# Fitting a two-helix minibinder to an ERAP1-like domain

The target is an ERAP1-like C-terminal domain-containing protein from Scylla, possibly shown as a single domain. Its site mixes exposed nonpolar side chains with charged residues and small polar groups. A binder has to cover the greasy surface without leaving the polar groups buried and unpaired.

Target sequence: MQTPGVEVWEAMLHRYVTETNAQEKTKMAVGLASTTEDWVAQRLLGLATNESVVRSQDYFSMLNNLAKSPWNTYLVWDYVRSHWEEMVDRFTLNNRYLGRMVKYVITRLSSPTHLNDVKEFFEQYPEAGSGARSRKQALEELEGNIKWSLSIPPCTATSPPRLHVGNSVRRKTRQEPQSQLRDREEE

Starting binder: KKSKSEWIEKKVDEVLDFMSKFADEVKDDNDDDDDDDDDDDDDISDLVFYKLSEYWKKIIKEIREEEEE

Predicted structure:
């Protein structure tokens, strides 16, 4: 039997595939990726390799959209690592959107285990092409995010500090080197 | 009178209408792709993404109730 919502999502996917207006197609891509259902990420990752469903020019944008959900960021990262050679064969290392996607996904990871995984990936594939700056920036941001997470006072460790968990911790803790995740809301 | 296909298309329209409220915040062109100065855009996009995710949860709940009948 179908999972709830699959028919509405599939109808939206069909509209996405046939849409010719770029702004509308982008909105639909965000909408398709914005659910937190685990079947969405797995299905979109599979469909994105089919150029009849997701155009080659939209491929990395779709991966970025999927990675925006904290539920799917790891799945997207695992996919990138597992399919790196295929991506490079298809798009080349000089595709700047390949490098931007890597930075986008990596900076949404948030733990020291992820930092090690990222470093091992870059050691396995040291040629960055046009993505070398993006890799350096991604490592600096991830290391900074981990440093601020370890500096957060114990009272914030009992509950997650925000709803949009991905990059927001990095953003809020970098504004001023004070240990208040609530500076934005009080200000 | 109960057309499941028509109901499904109506729900797709509702999702797209909801997104149109935030069209400025979901644009494809992020104006400066060659630098790393897009922090405020990320915050706005995260809010829109969160609202869309909550809207999908609502629709999935409605579909589940419809199919359980």
């Amino acid at each position: 039997m179908q999972t709830p919502g699959v028919e509405v999502w599939e109808a939206m996917l069909h509209r996405y595939v046939t849409e010719t207006n770029a702004q509308e197609k982008t909105k639909m891509a965000v909408g398709l990726a914005s659910t937190t259902e685990d079947w969405v990420a797995q299905r979109l990752l599979g469909l994105a390799t089919n150029e009849s469903v997701v155009r080659s020019q939209d491929y990395f944008s779709m991966l970025n959209n999927l990675a925006k959900s904290p539920w799917n960021t790891y799945l997207v990262w695992d996919y990138v690592r597992s399919h790196w050679e295929e991506m490079v064969d298809r798009f080349t290392l000089n595709n700047r959107y390949l490098g931007r996607m890597v930075k986008y996904v990596i900076t949404r990871l948030s733990s020291p285990t992820h930092l090690n995984d990222v470093k091992e990936f870059f050691e396995q594939y040291p040629e960055a092409g046009s993505g070398a700056r993006s890799r350096k920036q991604a490592l600096e941001e991830l290391e900074g995010n981990i440093k601020w997470s370890l500096s957060i006072p114990p009272c914030t460790a009992t509950s997650p500090p925000r709803l949009h968990v991905g990059n927001s911790v990095r953003r809020k803790t970098r504004q001023e080197p004070q240990s208040q995740l609530r500076d934005r809301e009080e200000e | 009178k109960k057309s499941k296909s028509e109901w499904i298309e109506k729900k797709v329209d509702e999702v797209l209408d909801f997104m149109s409220k935030f069209a400025d915040e979901v644009k494809d062109d992020n104006d400066d792709d060659d630098d790393d100065d897009d922090d405020d855009d990320d915050d706005i996009s995260d809010l829109v993404f969160y609202k869309l995710s909550e809207y999908w949860k609502k629709i999935i709940k409605e579909i589940r109730e419809e199919e359980e009948e």

All structures and outcomes here are computed predictions, and none comes from an assay.

The 69-residue binder has two helices joined by an aspartate-rich loop. Helix 1 lies along target V8, M12 and R15, while helix 2 crosses target S34 and K68. Each trial mutates the best design so far, called the parent. Mutations always refer to the binder.

## Trial 1: D36Y + D46Y

Loop residue D36 grazes target R133, and D46 in helix 2 forms salt bridges with target K68 and R108. The pair leaves predicted binding about level, so the parent stays. In a shifted pose, Y36 skims target R174 and Y46 rests against target K68 and P70. New packing may offset the lost charge pairing.

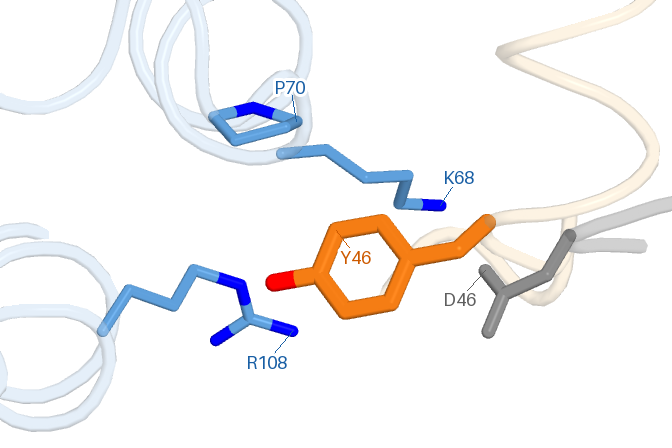
D46Y near target K68, P70 and R108, with the old binder overlaid on the new pose, the old side chain gray, the new one orange and target residues blue. Here and below, any dashes link polar atoms that lie close in one sampled model; the description keeps to bonds found in a majority of the models.

## Trial 2: V12M + V26T + D40W

V12 in helix 1 nestles among target V8, A11, M12 and R15. In the loop, V26 touches target K27 and D40 pairs with target R171. These mutations are predicted to diminish binding and are dropped. The complex cannot be placed reliably, so the new contacts are unknown. Methionine may be too long for valine's niche, though either loop mutation could contribute.

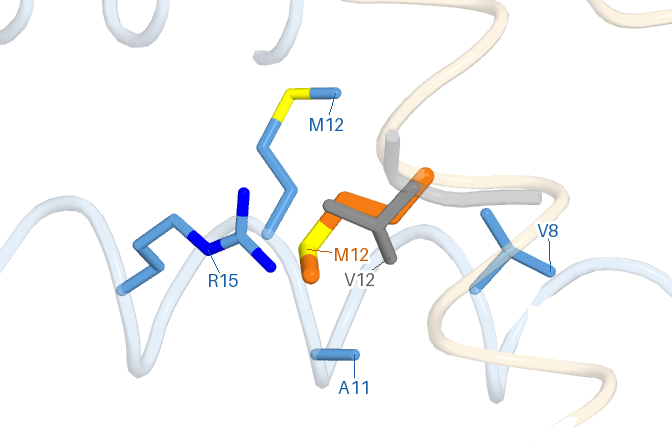
V12M among target V8, A11, M12 and R15.

## Trial 3: W7Y + I8K + W56Y

In helix 1, W7 brushes target V8 and I8 packs against target E7 and V8. W56 in helix 2 covers target V8, W9, M12, S34 and T35, hydrogen bonding to S34 and the G31 backbone. The result is a predicted loss, and the parent stands. No dependable pose emerges. Putting a charge beside target V8 and replacing the broad indole ring are both plausible causes.

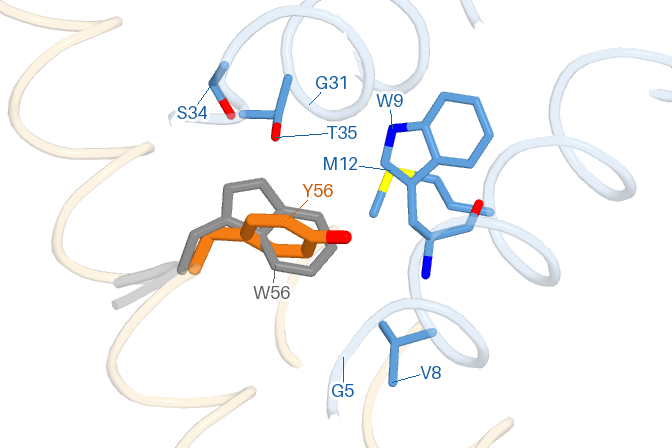
W56Y with target V8, W9, M12, G31 and S34.

## Trial 4: F49M + Y50R + L52V

All three sit in helix 2. F49 lies against target A33, S34, K68 and S69, Y50 has no lasting contact, and L52 touches target S34. The combination is predicted to boost binding and becomes the parent. As the pose adjusts, M49 reaches target V30 and N65 while keeping S34, K68 and S69. V52 retains target S34, R50 grazes target P70, and binder M19 picks up target V30. Flexible methionine may follow this uneven surface better than a rigid ring, although its effect is not isolated.

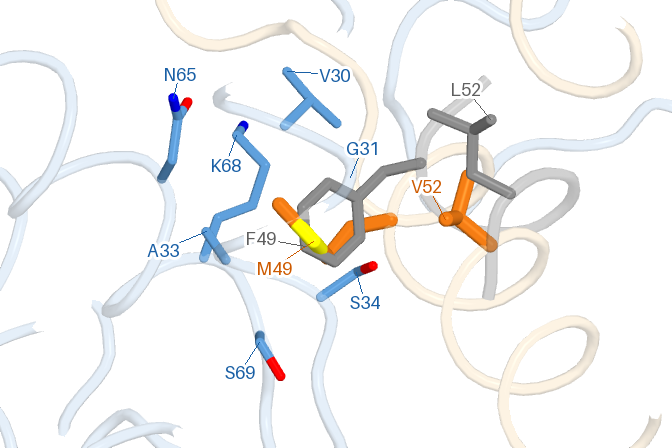
F49M and L52V near target V30, S34, N65, K68 and S69.

## Trial 5: L16Q + E25V + D41N

L16 in helix 1 packs against target M12 and M28, whereas E25 and loop residue D41 have no steady partners. Predicted binding diminishes, and the mutations are discarded. The pose moves and Q16 hydrogen bonds to target R15, while V25 and N41 remain unengaged. A polar amide is probably a poor substitute for leucine against methionines.

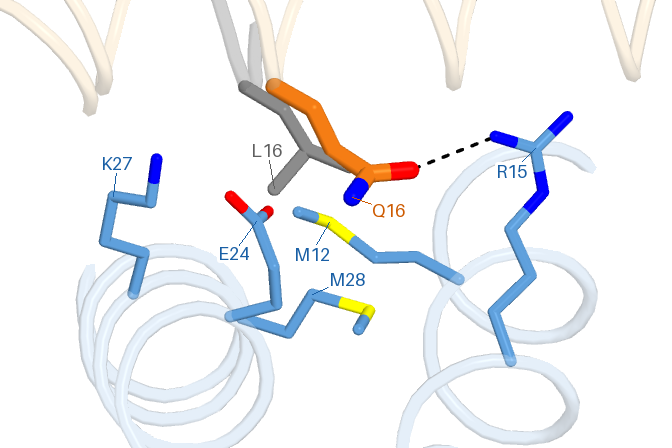
L16Q near target M12, R15 and M28.

## Trial 6: V12Y + V26A

V12 occupies its niche between target V8, A11, M12 and R15, while V26 has no persistent contact in this parent. A large predicted loss follows, and neither mutation is kept. The binder finds no reliable placement. Since V26 contributes little here, crowding by the tyrosine ring is the likelier explanation.

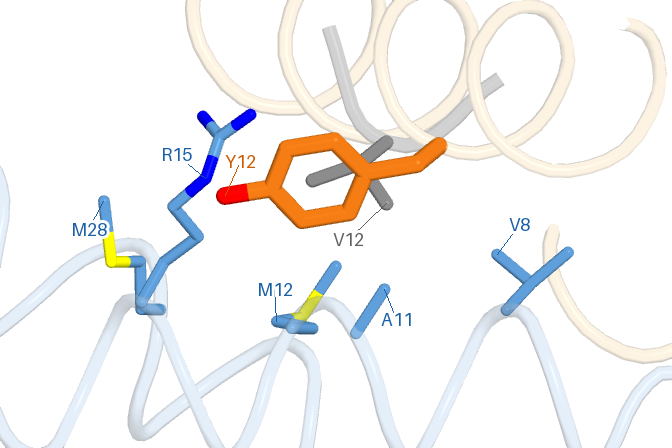
V12Y among target V8, A11, M12, R15 and M28.

## Trial 7: I60V

I60 in helix 2 lightly touches target G5 and E37. Shortening it makes little difference to predicted binding, and the parent keeps isoleucine. V60 settles against target P4 in a shifted pose, suggesting that this edge accepts either branched side chain.

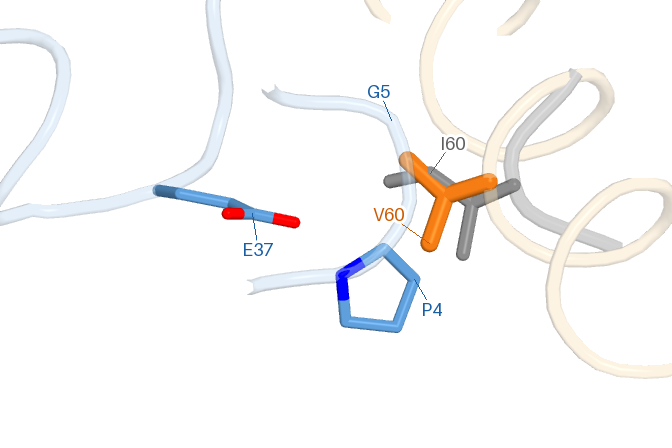
I60V near target P4, G5 and E37.

## Trial 8: K4R + D43E

K4 in helix 1 forms a salt bridge with target E7, and D43 at the start of helix 2 has no regular partner. Together these charge-preserving mutations give a predicted gain and are carried forward. The pose shifts, with R4 keeping the bridge and E43 just reaching target Y104. Arginine may pair with the carboxylate more favorably, but the contacts change too little to explain the gain.

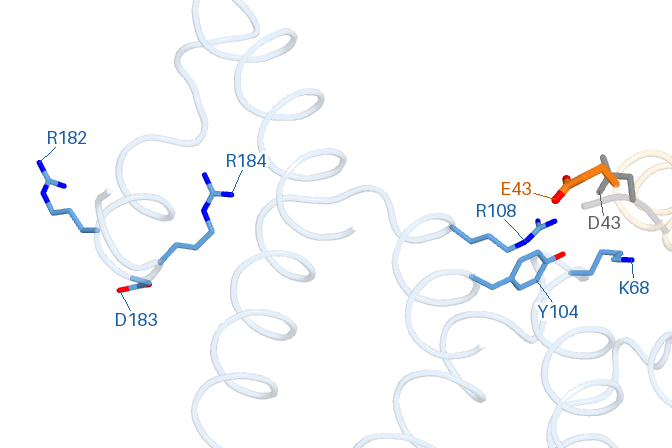
D43E with target K68, Y104 and R108.

## Trial 9: D13N + L16V + D42N

In helix 1, D13 forms a salt bridge with target R15 and L16 packs against target M12, K27 and M28. Loop residue D42 brushes target K68. This set is predicted to diminish binding and is set aside. In the altered pose, N13 keeps only a hydrogen bond to target R15, V16 makes glancing contacts, and binder E9 loses its backbone hydrogen bond with that arginine. N42 packs against and hydrogen bonds to target Y104, apparently too little to repay the looser hold of helix 1.

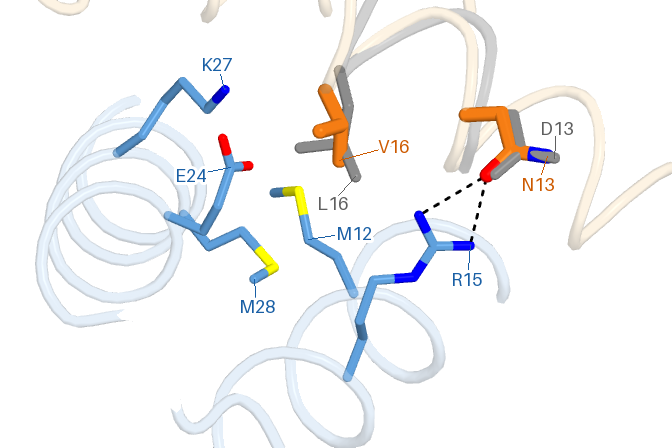
L16V and D13N near target M12, R15, K27 and M28.

## Trial 10: D38L

D38 lies in the loop with no steady target contact. Predicted binding is essentially unchanged by leucine, and the parent remains. L38 also finds no partner, although the pose moves and binder D33 meets target R100. A nonpolar side chain presumably offers little with nothing to pack against.

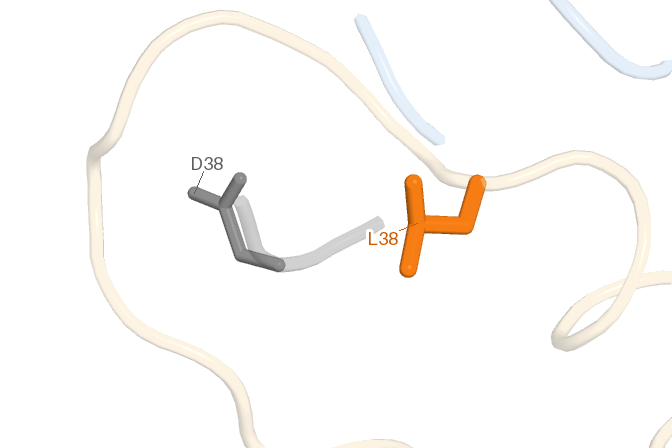
D38L with the old binder overlaid on the new pose and no target residue close enough to draw.

## Trial 11: D13W + K27N + D39G

D13 pairs with target R15. In the loop, binder K27 grazes target Q23 and D39 forms a salt bridge with target R100. The outcome is a predicted loss, so nothing carries over. W13 has no stable contact, N27 still skims target Q23, and G39 only brushes target R100. Binder E9 also loses its backbone hydrogen bond with target R15, and V12 stops packing against it. Removing acidic partners from these arginines probably accounts for the loss.

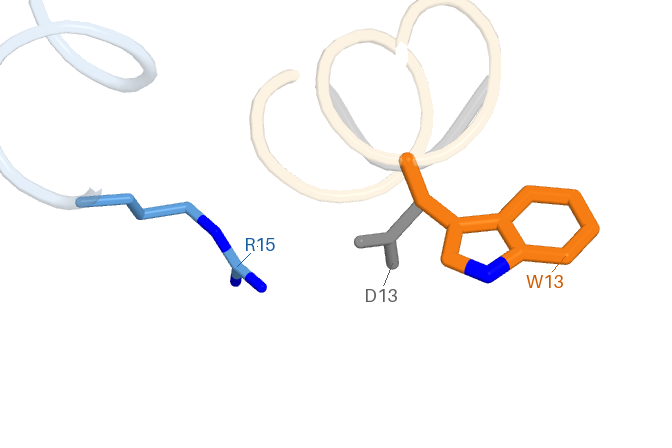
D13W beside target R15.

## Trial 12: V12R + L16W + R64F

V12 and L16 sit a helical turn apart, together covering target V8, A11, M12, R15, K27 and M28. R64 in helix 2 leans on target P4. The mutations are predicted to diminish binding sharply and are rejected. No trustworthy pose results. Extra bulk in helix 1, with a positive charge next to target R15, could prevent seating. Every larger residue tried at position 12 has now coincided with an uncertain pose, though always alongside other mutations.

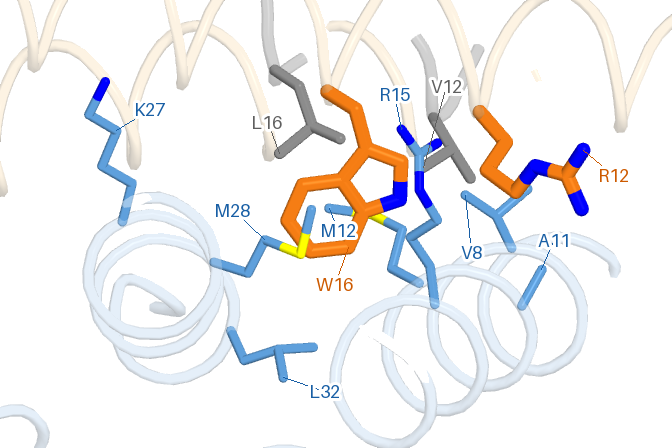
L16W and V12R with target V8, A11, M12, R15 and M28.

## Trial 13: R4M + M19R + R50N

R4 pairs with target E7, M19 in helix 1 packs against target K27, V30 and G31, and R50 has no consistent contact. This is a predicted loss, and the parent is retained. M4 engages nothing, R19 keeps only target K27, and N50 grazes target P70. The missing salt bridge and the exchange of nonpolar packing for a charge beside a lysine may both count.

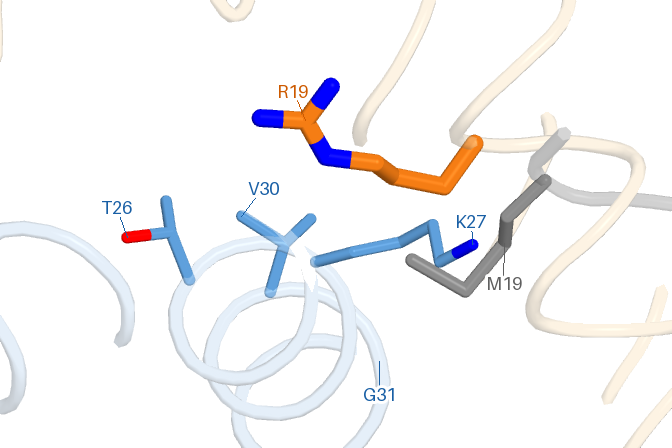
M19R near target K27, V30 and G31.

## Trial 14: W56F

W56 spans target V8, W9, M12 and S34, with hydrogen bonds to S34 and the G31 backbone. Phenylalanine alone is predicted to diminish binding, so tryptophan stays. F56 retains just target V8 and W9 and cannot form the hydrogen bonds. The pose shifts, adding a few contacts elsewhere but separating binder L16 from target M12. The site appears to need the indole's breadth and its NH, since a smaller aromatic ring falls short.

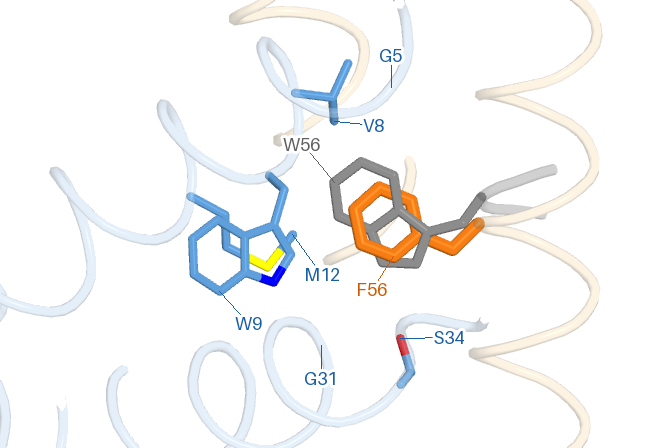
W56F with target V8, W9, M12, G31 and S34.

## Trial 15: I8A + D13Y + R50P

I8 packs against target E7 and V8, D13 pairs with target R15, and R50 lacks a steady partner. The predicted loss is large, and all three are discarded. A8 keeps its neighbors with less surface to offer, Y13 merely brushes target R15, and P50 is unengaged. Binder E9 again loses its backbone hydrogen bond with target R15, and L16 leaves target M12. Proline may also distort helix 2, compounding the missing salt bridge.

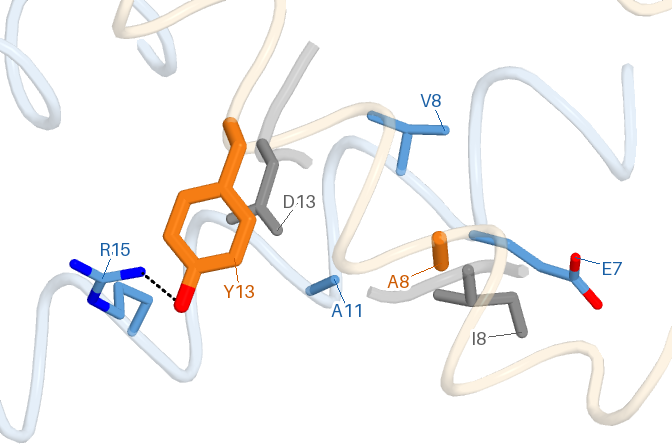
I8A and D13Y near target E7, V8, A11 and R15.

## Trial 16: W7L + M19I + D46N

W7 has no lasting contact, and M19 lies against target K27, V30 and G31. D46 touches target K68 and forms a salt bridge with target R108. The trio is predicted to boost binding and becomes the parent. L7 stays free, I19 keeps target K27 and V30, and N46 hydrogen bonds to target R108. Binder W56 now packs against target G31, M49 against target A33, and I60 against target G5. The shorter isoleucine may let helix 2 settle closer, but the credit cannot be divided.

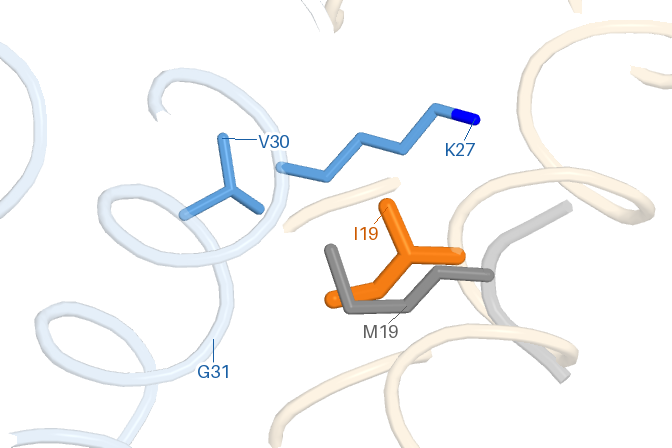
M19I near target K27, V30 and G31.

## Trial 17: E67L

E67, near the end of helix 2, sits close to the like charge of target E7. Leucine brings a predicted gain and is carried forward. L67 packs against target P4. In the shifted pose, binder S53 hydrogen bonds to target S69 and I63 meets target V8, while L16 releases target K27. This single mutation probably helps by both relieving repulsion and covering the proline.

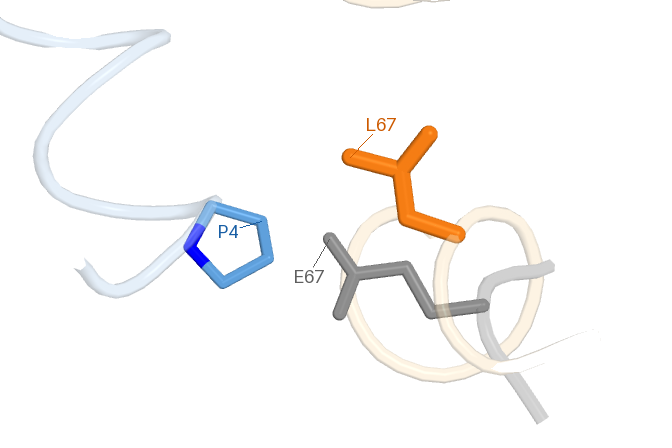
L67, from E67L, beside target P4, with the old binder overlaid on the new pose.

## Trial 18: D36G

Loop residue D36 makes glancing contact with target R100. Glycine has no appreciable effect on predicted binding, and the parent is kept. The pose shifts and G36 has no steady partner. As with tyrosine earlier, the result suggests that little depends on this side chain.

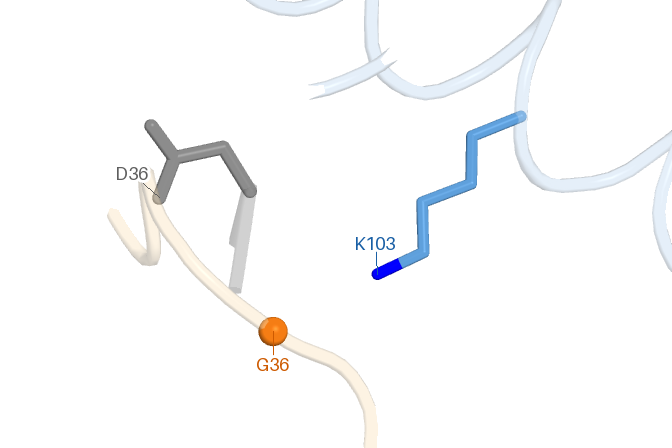
D36G near target K103, with the old binder overlaid on the new pose.

## The resulting design

The best design comes from trial 17 and carries K4R + W7L + M19I + D43E + D46N + F49M + Y50R + L52V + E67L. It is predicted to bind far better than the start, with a confidently modelled interface.

Final binder: KKSRSELIEKKVDEVLDFISKFADEVKDDNDDDDDDDDDDDDEISNLVMRKVSEYWKKIIKEIREELEE

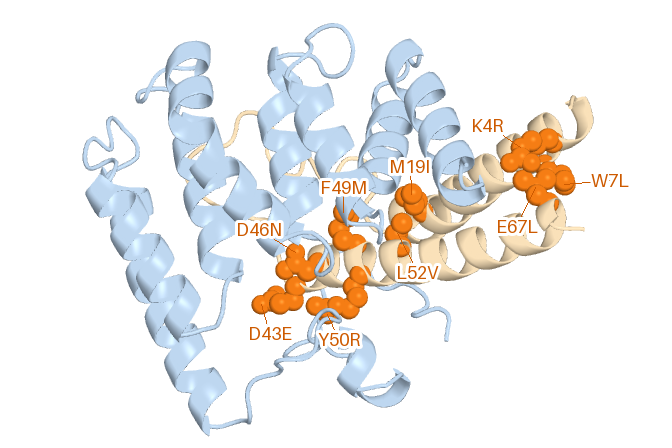
The whole final complex, with the target pale blue, the binder pale orange and side chains that differ from the start as orange spheres.

## What the target wants

The predictions favor a fitted nonpolar core over target V8, M12, M28 and V30. Binder helix 1 supplies isoleucine at 8, compact valine at 12, leucine at 16 and isoleucine at 19. Helix 2 supplies methionine at 49 and tryptophan at 56, which both packs and hydrogen bonds around target G31 and S34. The evidence is most direct for W56 and L67, each tested by a single mutation.

At the rim, the predictions favor a basic residue at binder position 4 for target E7, aspartate at 13 for target R15, and leucine at 67 over target P4. Position 46 does not appear to need a charge, and positions 36, 38 and 60 tolerate the replacements tried.

They disfavor bulk at position 12, shorter, polar or much larger residues at 16, positive charge at 8 or 19, and proline within helix 2, though these lessons come from combined mutations. They also argue against a smaller ring at 56 and an acidic side chain at 67, beside target E7.